Mutating an antibody Fv against a LuxR-related regulator

Target, a LuxR C-terminal-related transcriptional regulator from Microvirga massiliensis: MPLAVHVMKAGAVDFLEKPFSDDRFLEVVRSAIRASQDRPVESEEVRAVKALIEALSERESQVFQGLVEGKANKVIAHDLEISPRTVEIYRANVMNKLKAKSLSEVIRMALLVQNRG

Starting Fv: VH: DVQLQESGPSLVKPSQTLSLTCSVTGDLKTVKRWSWIRKFPGNRLEYMGYVTYEGFPYYNPSLKSRISITRDTSKNQYYLDLNSVTTEDTATYYCANKPAYYWGQGTLVTVSA VL: DIVLTQSPATLSVTPGNSVSLSCRASQSLLDELHWYQQKSHESPRLLIKYIEKKGSGIPSRFSGSGSGTDFTLSINSVETEDFGMYFCQQNFGSPYTFGGGTKLEIK

Modelled complex:
């Protein structure tokens, strides 16, 4: 397959078998390079995930961070000086606001935004 | 320590846009949300909204058609624009963060013809 | 909207006595209930966050308690600098809301 062009789709690479004009060719090449490096300034998925994370309440954000760090509910509860039952409720709120069905999805969302810099 | 200072006009005519600036200094690494809150005559407080570090706004639904909160990270400033003001928008406007742990001094804005 | 109802609206107290200020929420808030003090001609100041945690530099005579929908700010041995307005505020549900306030005044 052509390099990562299909994966990115933002700058699809045309088949360039002919002699090229300078400006059109450079624009196609720049678009393909951005797509193949898989590092646009910020993808719409990353922006959407950042928006969801930033919409969490302060408490929800603290619980979210504990989940990302792999802390058990009891540890999160101790750290925040609240009951484990209260942590469970905040955790459910976090899952709902992030539209995540599992802890694995929450962690993946966190990694997605952490790896963009 | 974080210090916040509101600036902008003290008098705005009805139907115009109220535009305010909050300048932030101090330990900025703890600033994650920049909020606007207003206090009406009679001591009623209203949380207007905030903008996050990444630029994502949250607005009180009662204001959502008229309000814009934005920021300029290069200047450490954030802004309130409130469109189509009426005399009911006369209030003292505060900027705050986290989302209301630290408050500016407040600026009184009067909406009058 | 989550309504926060503060009572009493005005509370007169002789310095040295203790008082309790009430905040009742229209629904359960977990722990996202906060208290602010505002003296005349000053900006609001955070007193208590998350029901019971004192803000930075807040005197020990201030404390918070409560759960569910009923919350209390207590001031043990009121001092003359404590007179002013007190507001509760919730960050549990959008939009964030404030109570109507309690004015603490000298008896």
């Amino acid at each position: 397959m052509p390099l990562a062009v299909h994966v990115m789709k933002a700058g699809a690479v045309d088949f360039l078998e002919k002699p090229f004009s300078d400006d059109r060719f450079l624009e196609v090449v720049r678009s393909a390079i951005r797509a193949s490096q898989d590092r646009p300034v910020e993808s719409e998925e990353v922006r959407a995930v950042k928006a969801l994370i930033e919409a969490l309440s302060e408490r929800e954000s603290q619980v979210f961070q504990g989940l990302v760090e792999g802390k058990a509910n009891k540890v999160i509860a101790h750290d925040l000086e609240i009951s484990p039952r209260t942590v469970e409720i905040y955790r459910a709120n976090v899952m709902n606001k992030l539209k995540a069905k599992s802890l694995s999805e929450v962690i993946r969302m966190a990694l997605l935004v952490q790896n963009r810099g | 320590d974080v210090q916040l200072q509101e600036s902008g006009p003290s008098l705005v005519k009805p139907s115009q846009t109220l535009s305010l600036t909050c300048s932030v200094t101090g330990d900025l690494k703890t600033v994650k949300r920049w909020s606007w809150i207003r206090k009406f005559p009679g001591n009623r407080l209203e949380y207007m909204g905030y903008v996050t570090y990444e630029g994502f706004p949250y607005y009180n639904p009662s204001l959502k058609s008229r309000i814009s909160i934005t920021r300029d990270t290069s200047k450490n400033q954030y802004y309130l624009d409130l469109n189509s003001v009426t005399t009911e928008d006369t209030a003292t406007y505060y900027c705050a963060n986290k989302p209301a742990y630290y408050w500016g001094q407040g600026t009184l804005v009067t909406v009058s013809a | 909207d989550i309504v926060l109802t503060q009572s009493p609206a005005t509370l007169s107290v002789t310095p040295g006595n203790s008082v309790s200020l009430s905040c009742r929420a229209s629904q359960s808030l977990l722990d996202e209930l906060h208290w602010y003090q505002q003296k005349s001609h000053e900006s609001p100041r955070l007193l208590i966050k998350y029901i019971e945690k004192k803000g930075s530099g807040i005197p020990s005579r201030f404390s918070g308690s409560g759960s569910g929908t009923d919350f209390t700010l207590s001031i043990n041995s009121v001092e003359t600098e404590d007179f002013g307005m007190y507001f509760c505020q919730q960050n549990f549900g959008s939009p964030y809301t404030f109570g109507g306030g309690t004015k603490l005044e000298i008896k």

The site was mostly helical, with charged residues (E54, E58, R59) beside a more hydrophobic patch (I89, Y90), and loops supplying S57 and E81. Binder residues carry H: (heavy) or L: (light) and are numbered sequentially along each chain; unprefixed residues are the target's. All structures and binding outcomes here were computed, with no affinity measurements behind them.

The first candidate, L:F92S in CDR-L3, was predicted to be beneficial. The phenylalanine had only grazed N93, and serine made no stable contact. Nearby, L:E32 gained a hydrogen bond to the R59 backbone and no longer sat close to the like-charged E60. Removing a bulky, little-used ring may have let the light chain settle better. This became the working design.

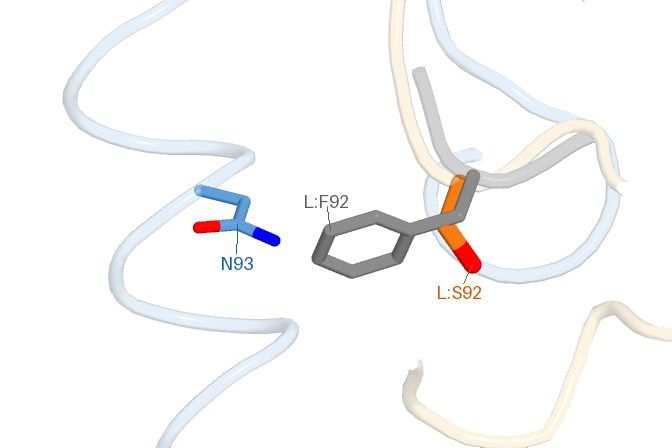
L:F92S beside N93, with the old side chain gray, the new one orange and target residues blue. These views use one predicted model apiece and draw its polar contacts as dashes; the text counts only contacts that most of the models share.

With H:P99S/L:L30I/L:N91S, the modelled interaction got stronger. In CDR-H3, H:P99 had packed against E58, whereas serine offered that carboxylate a hydrogen bond. L:I30 kept the leucine's packing on I89 and Y90, and L:S91, like the asparagine, only brushed S57. The pose shifted, giving E54 a salt bridge from H:R33 and both a hydrogen bond and packing from H:Y50. Better pairing of the two glutamates may explain the gain, though no single mutation could be credited. All three entered the working design.

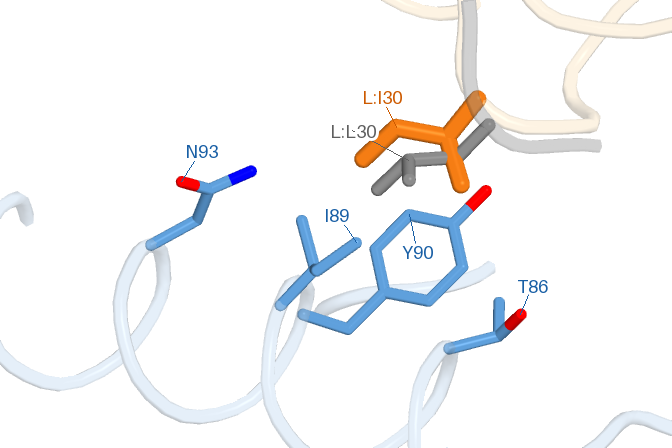
L:L30I with T86, I89, Y90 and N93.

H:E54S, in CDR-H2, was predicted to be deleterious. The binder's glutamate had no stable contact, and serine added a hydrogen bond to the target's own E54. But the pose moved, costing the packing of H:Y50 on E54 and of L:K53 on E81. The new bond apparently did not repay the rearrangement, and the mutation was dropped.

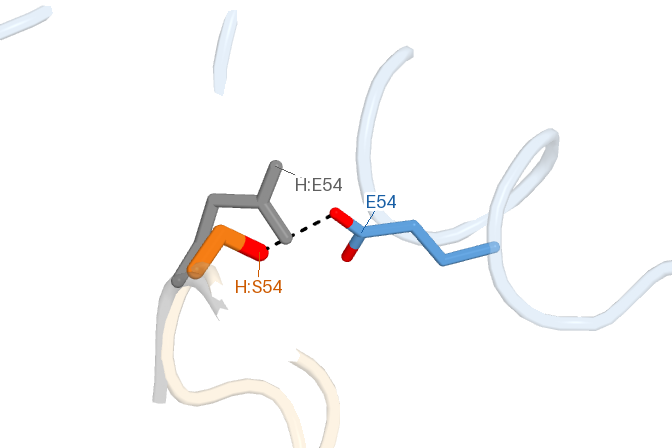
H:E54S near target E54, with the old binder superposed on the new pose.

H:F56N left the modelled interaction about as strong as before. This CDR-H2 ring had lain against R47, K50, A51 and E54 in the starting Fv, but had no lasting contact in the working design. Asparagine made none either and was not adopted.

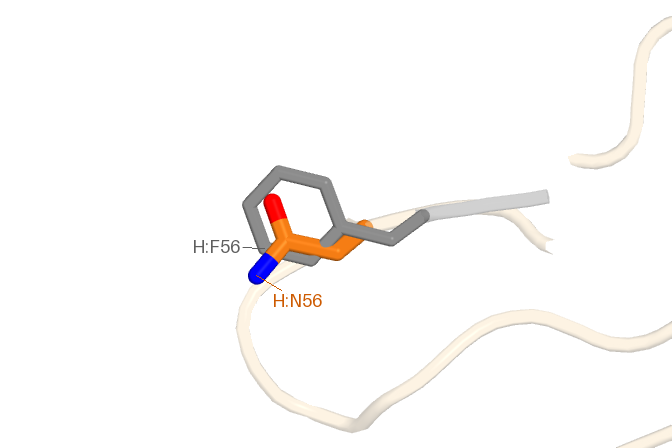
H:F56N, with no target residue close enough to draw.

The prediction for L:I51A in CDR-L2 was neutral. Neither side chain engaged the target, so trimming it seemed to cost nothing. The working design kept isoleucine.

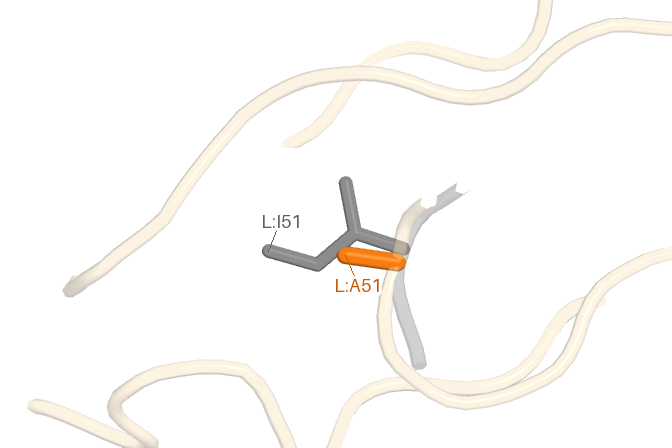
L:I51A, with no target residue within drawing range.

L:G93S, in CDR-L3, made little difference to predicted binding. The pose shifted, but the added hydroxyl found no steady partner on the target, and glycine had had none. Glycine stayed.

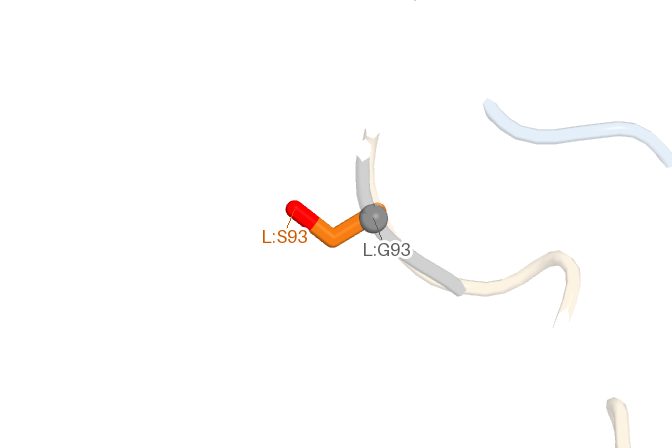
L:G93S, with the old binder overlaid on the new pose and no target residue near enough to show.

L:Y50I made the modelled interaction much weaker. This CDR-L2 tyrosine had hydrogen-bonded to E58 while packing against both E58 and R59. With isoleucine, the Fv could not be placed reliably on the target. A short branched side chain has neither the hydroxyl nor the broad flat face, which probably explained the loss. Tyrosine was retained.

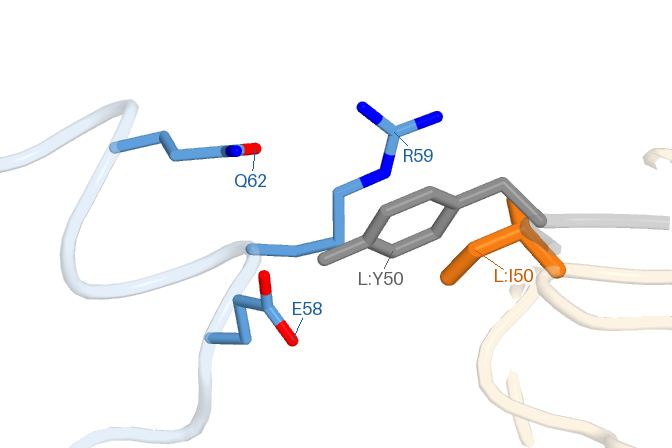
L:Y50I with E58, R59 and Q62.

H:S99W was predicted to be neutral. Tryptophan traded the serine's hydrogen bond to E58 for packing, and in the shifted pose H:Y101 also packed on E58. Added surface may have offset the lost bond, suggesting that the bond itself was not essential. The working design was unchanged.

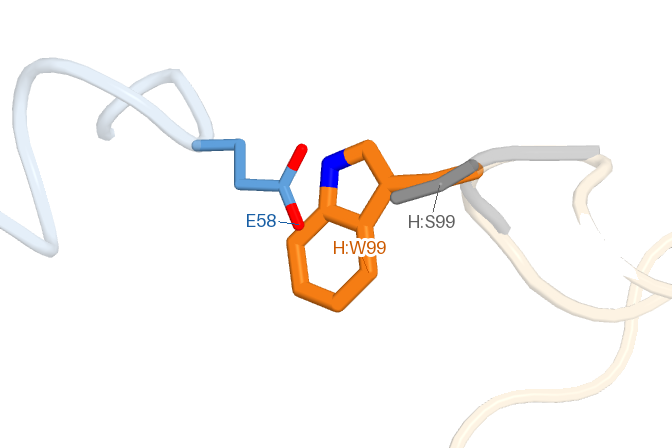
H:S99W at E58, with the old binder superposed on the new pose.

After L:K53L in CDR-L2, the modelled interaction held roughly steady. Lysine had packed on E81 while sitting near the like-charged R59. Leucine kept the packing and removed that charge, with a shift in pose. Any repulsion from R59 was perhaps minor, and leucine was not taken forward.

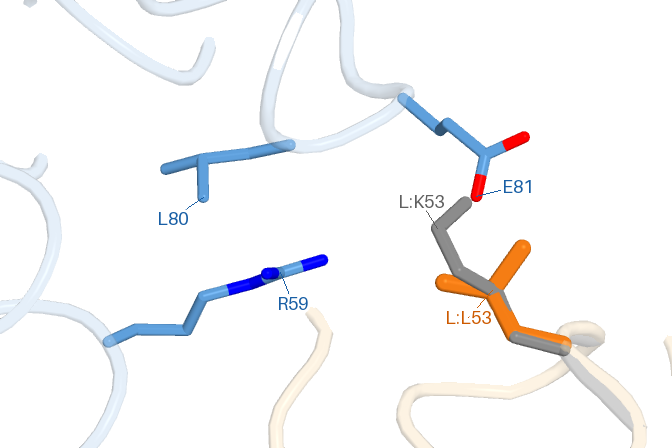
L:K53L with R59, L80 and E81, the old binder overlaid on the new pose.

The candidate H:E54S/L:L29V/L:I30L was predicted to be deleterious. In CDR-L1, L:V29 lost the leucine's faint contact with Y90, while L:L30 still covered I89 and Y90. As the pose moved, H:S54 and H:T52 hydrogen-bonded to E54, and H:R33 bonded to the backbone of E54 and L56. However, the H:R33 salt bridge and both H:Y50 contacts with E54 vanished. The new bonds seemed a poor substitute, consistent with the result for H:E54S alone. The set was discarded.

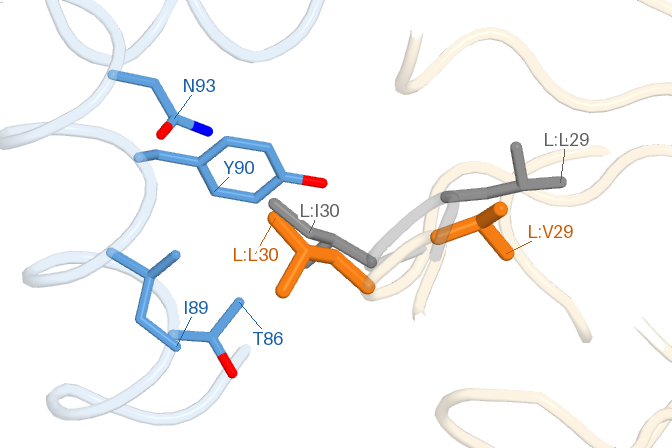
L:I30L and L:L29V with T86, I89, Y90 and N93.

H:Y53K/H:E54S/L:I30L weakened the modelled interaction. Neither tyrosine nor lysine at H:53 held the target, H:S54 only skimmed Q65, and L:L30 packed on Y90 without I89. In the altered pose, H:F56 met F64 and H:R33 moved its salt bridge from E54 to E58, while H:Y50 let go of E54. Losing the grip on E54 was a plausible cause, although the three mutations could not be separated. None was kept.

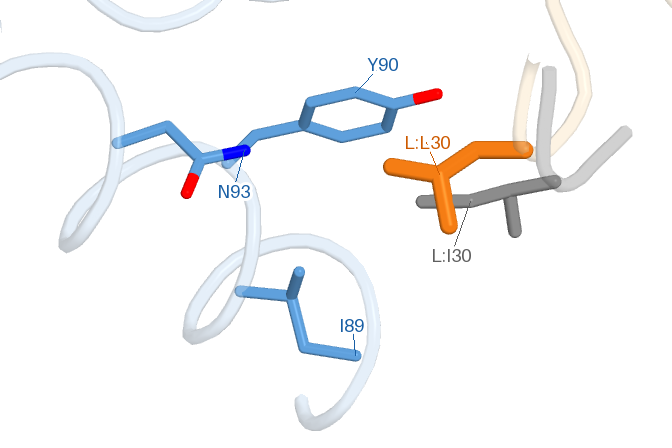
L:I30L with I89, Y90 and N93, the old binder superposed on the new pose.

H:Y50N/H:Y101L/L:Y50K was predicted to be strongly deleterious, and no dependable binding pose emerged. It removed three tyrosines that had hydrogen-bonded to target glutamates: H:Y50 to E54, and H:Y101 and L:Y50 to E58. Lysine might in principle pair with E58, but would also bring positive charge toward R59. Given the L:Y50I result, losing that ring could have sufficed, leaving the cost of the heavy-chain mutations unknown. All three tyrosines stayed.

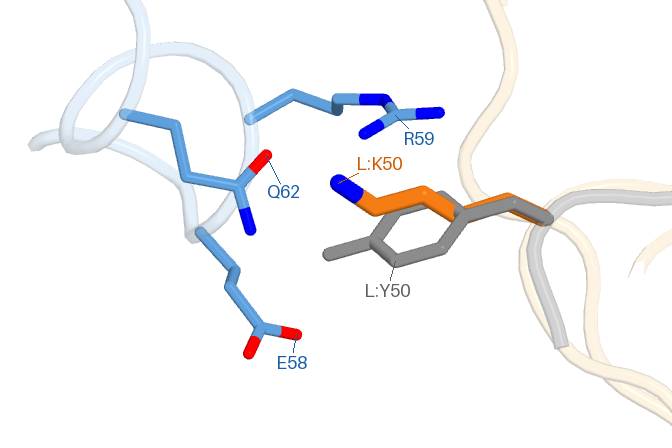
L:Y50K with E58, R59 and Q62, the variant overlaid on the earlier design's pose.

L:S91P in CDR-L3 had a neutral predicted effect. Serine and proline both made only marginal contact with S57, so the hydroxyl probably contributed little. Serine remained.

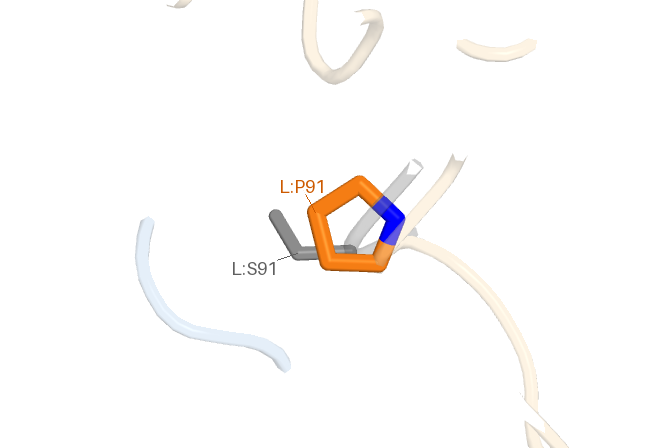
L:S91P, with no target residue close enough to draw.

Under H:R33T/L:I30F/L:K53Y, the modelled interaction became far weaker, with no trustworthy pose. Threonine could not reproduce the arginine's salt bridge to E54, and larger rings replaced the side chains packed on I89/Y90 and E81. Lost charge pairing, crowding or both may have been responsible. The candidate was set aside.

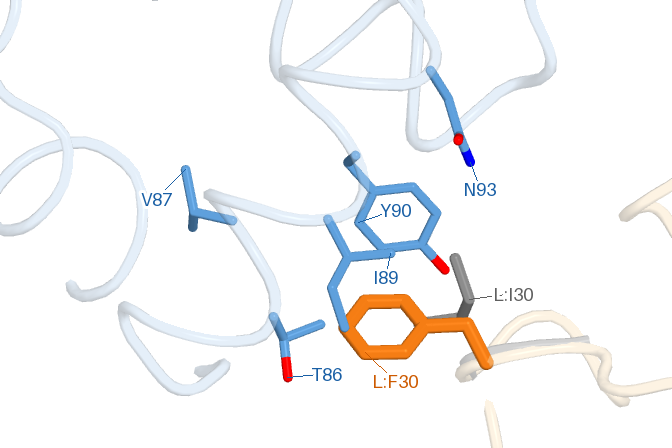
L:I30F with T86, V87, I89, Y90 and N93, the variant superposed on the earlier design's pose.

H:R33Y, in CDR-H1, was predicted to be deleterious. Arginine had packed on E54 and formed a salt bridge with it, whereas tyrosine made no stable contact. The pose shifted and H:F56 packed on K50, apparently too little to compensate for the missing positive charge. Arginine was kept.

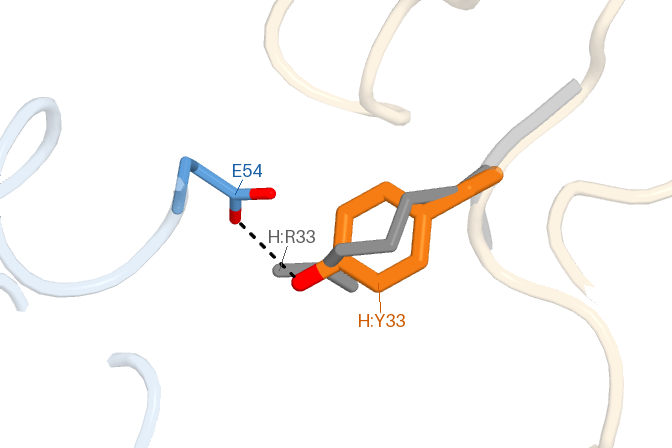
H:R33Y near E54, with the old binder overlaid on the new pose.

The best design overall carried H:P99S/L:L30I/L:N91S/L:F92S. Its predicted binding was far better than that of the starting Fv, with moderate confidence in the modelled interface.

Final Fv: VH: DVQLQESGPSLVKPSQTLSLTCSVTGDLKTVKRWSWIRKFPGNRLEYMGYVTYEGFPYYNPSLKSRISITRDTSKNQYYLDLNSVTTEDTATYYCANKSAYYWGQGTLVTVSA VL: DIVLTQSPATLSVTPGNSVSLSCRASQSLIDELHWYQQKSHESPRLLIKYIEKKGSGIPSRFSGSGSGTDFTLSINSVETEDFGMYFCQQSSGSPYTFGGGTKLEIK

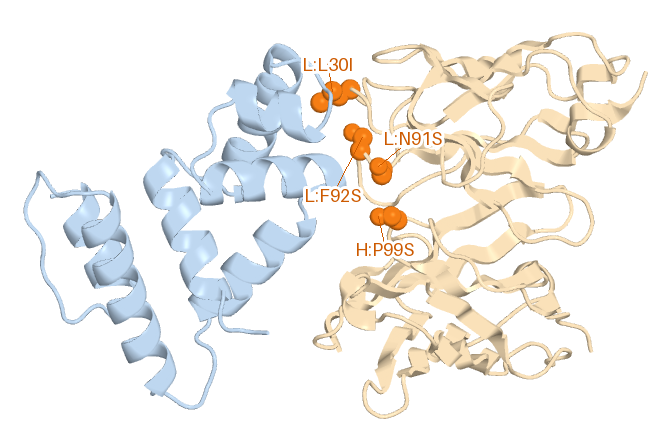
The final complex, target pale blue and binder pale orange, with side chains that differ from the start as orange spheres.

The predictions favored a binder that met this target's glutamates with positive charge and tyrosines. E54 was held by salt bridges from H:R33 and H:K98, the hydroxyl and ring of H:Y50, and packing from H:Y58. E58 took hydrogen bonds from L:Y50, H:Y101 and H:S99, although tryptophan served about equally at H:99. Acidic L:D31 and L:E32 lay against R59 and Y90, with L:D31 forming a salt bridge to R59, but neither was varied. An aliphatic side chain at L:30 covered I89 and Y90, and serine was preferred to phenylalanine at L:92.

H:56, L:51, L:53, L:91 and L:93 tolerated the single substitutions tried. The models argued against replacing L:Y50 or H:R33, against serine at H:54, and against gaining hydrogen bonds at the expense of the existing hold on the target's E54.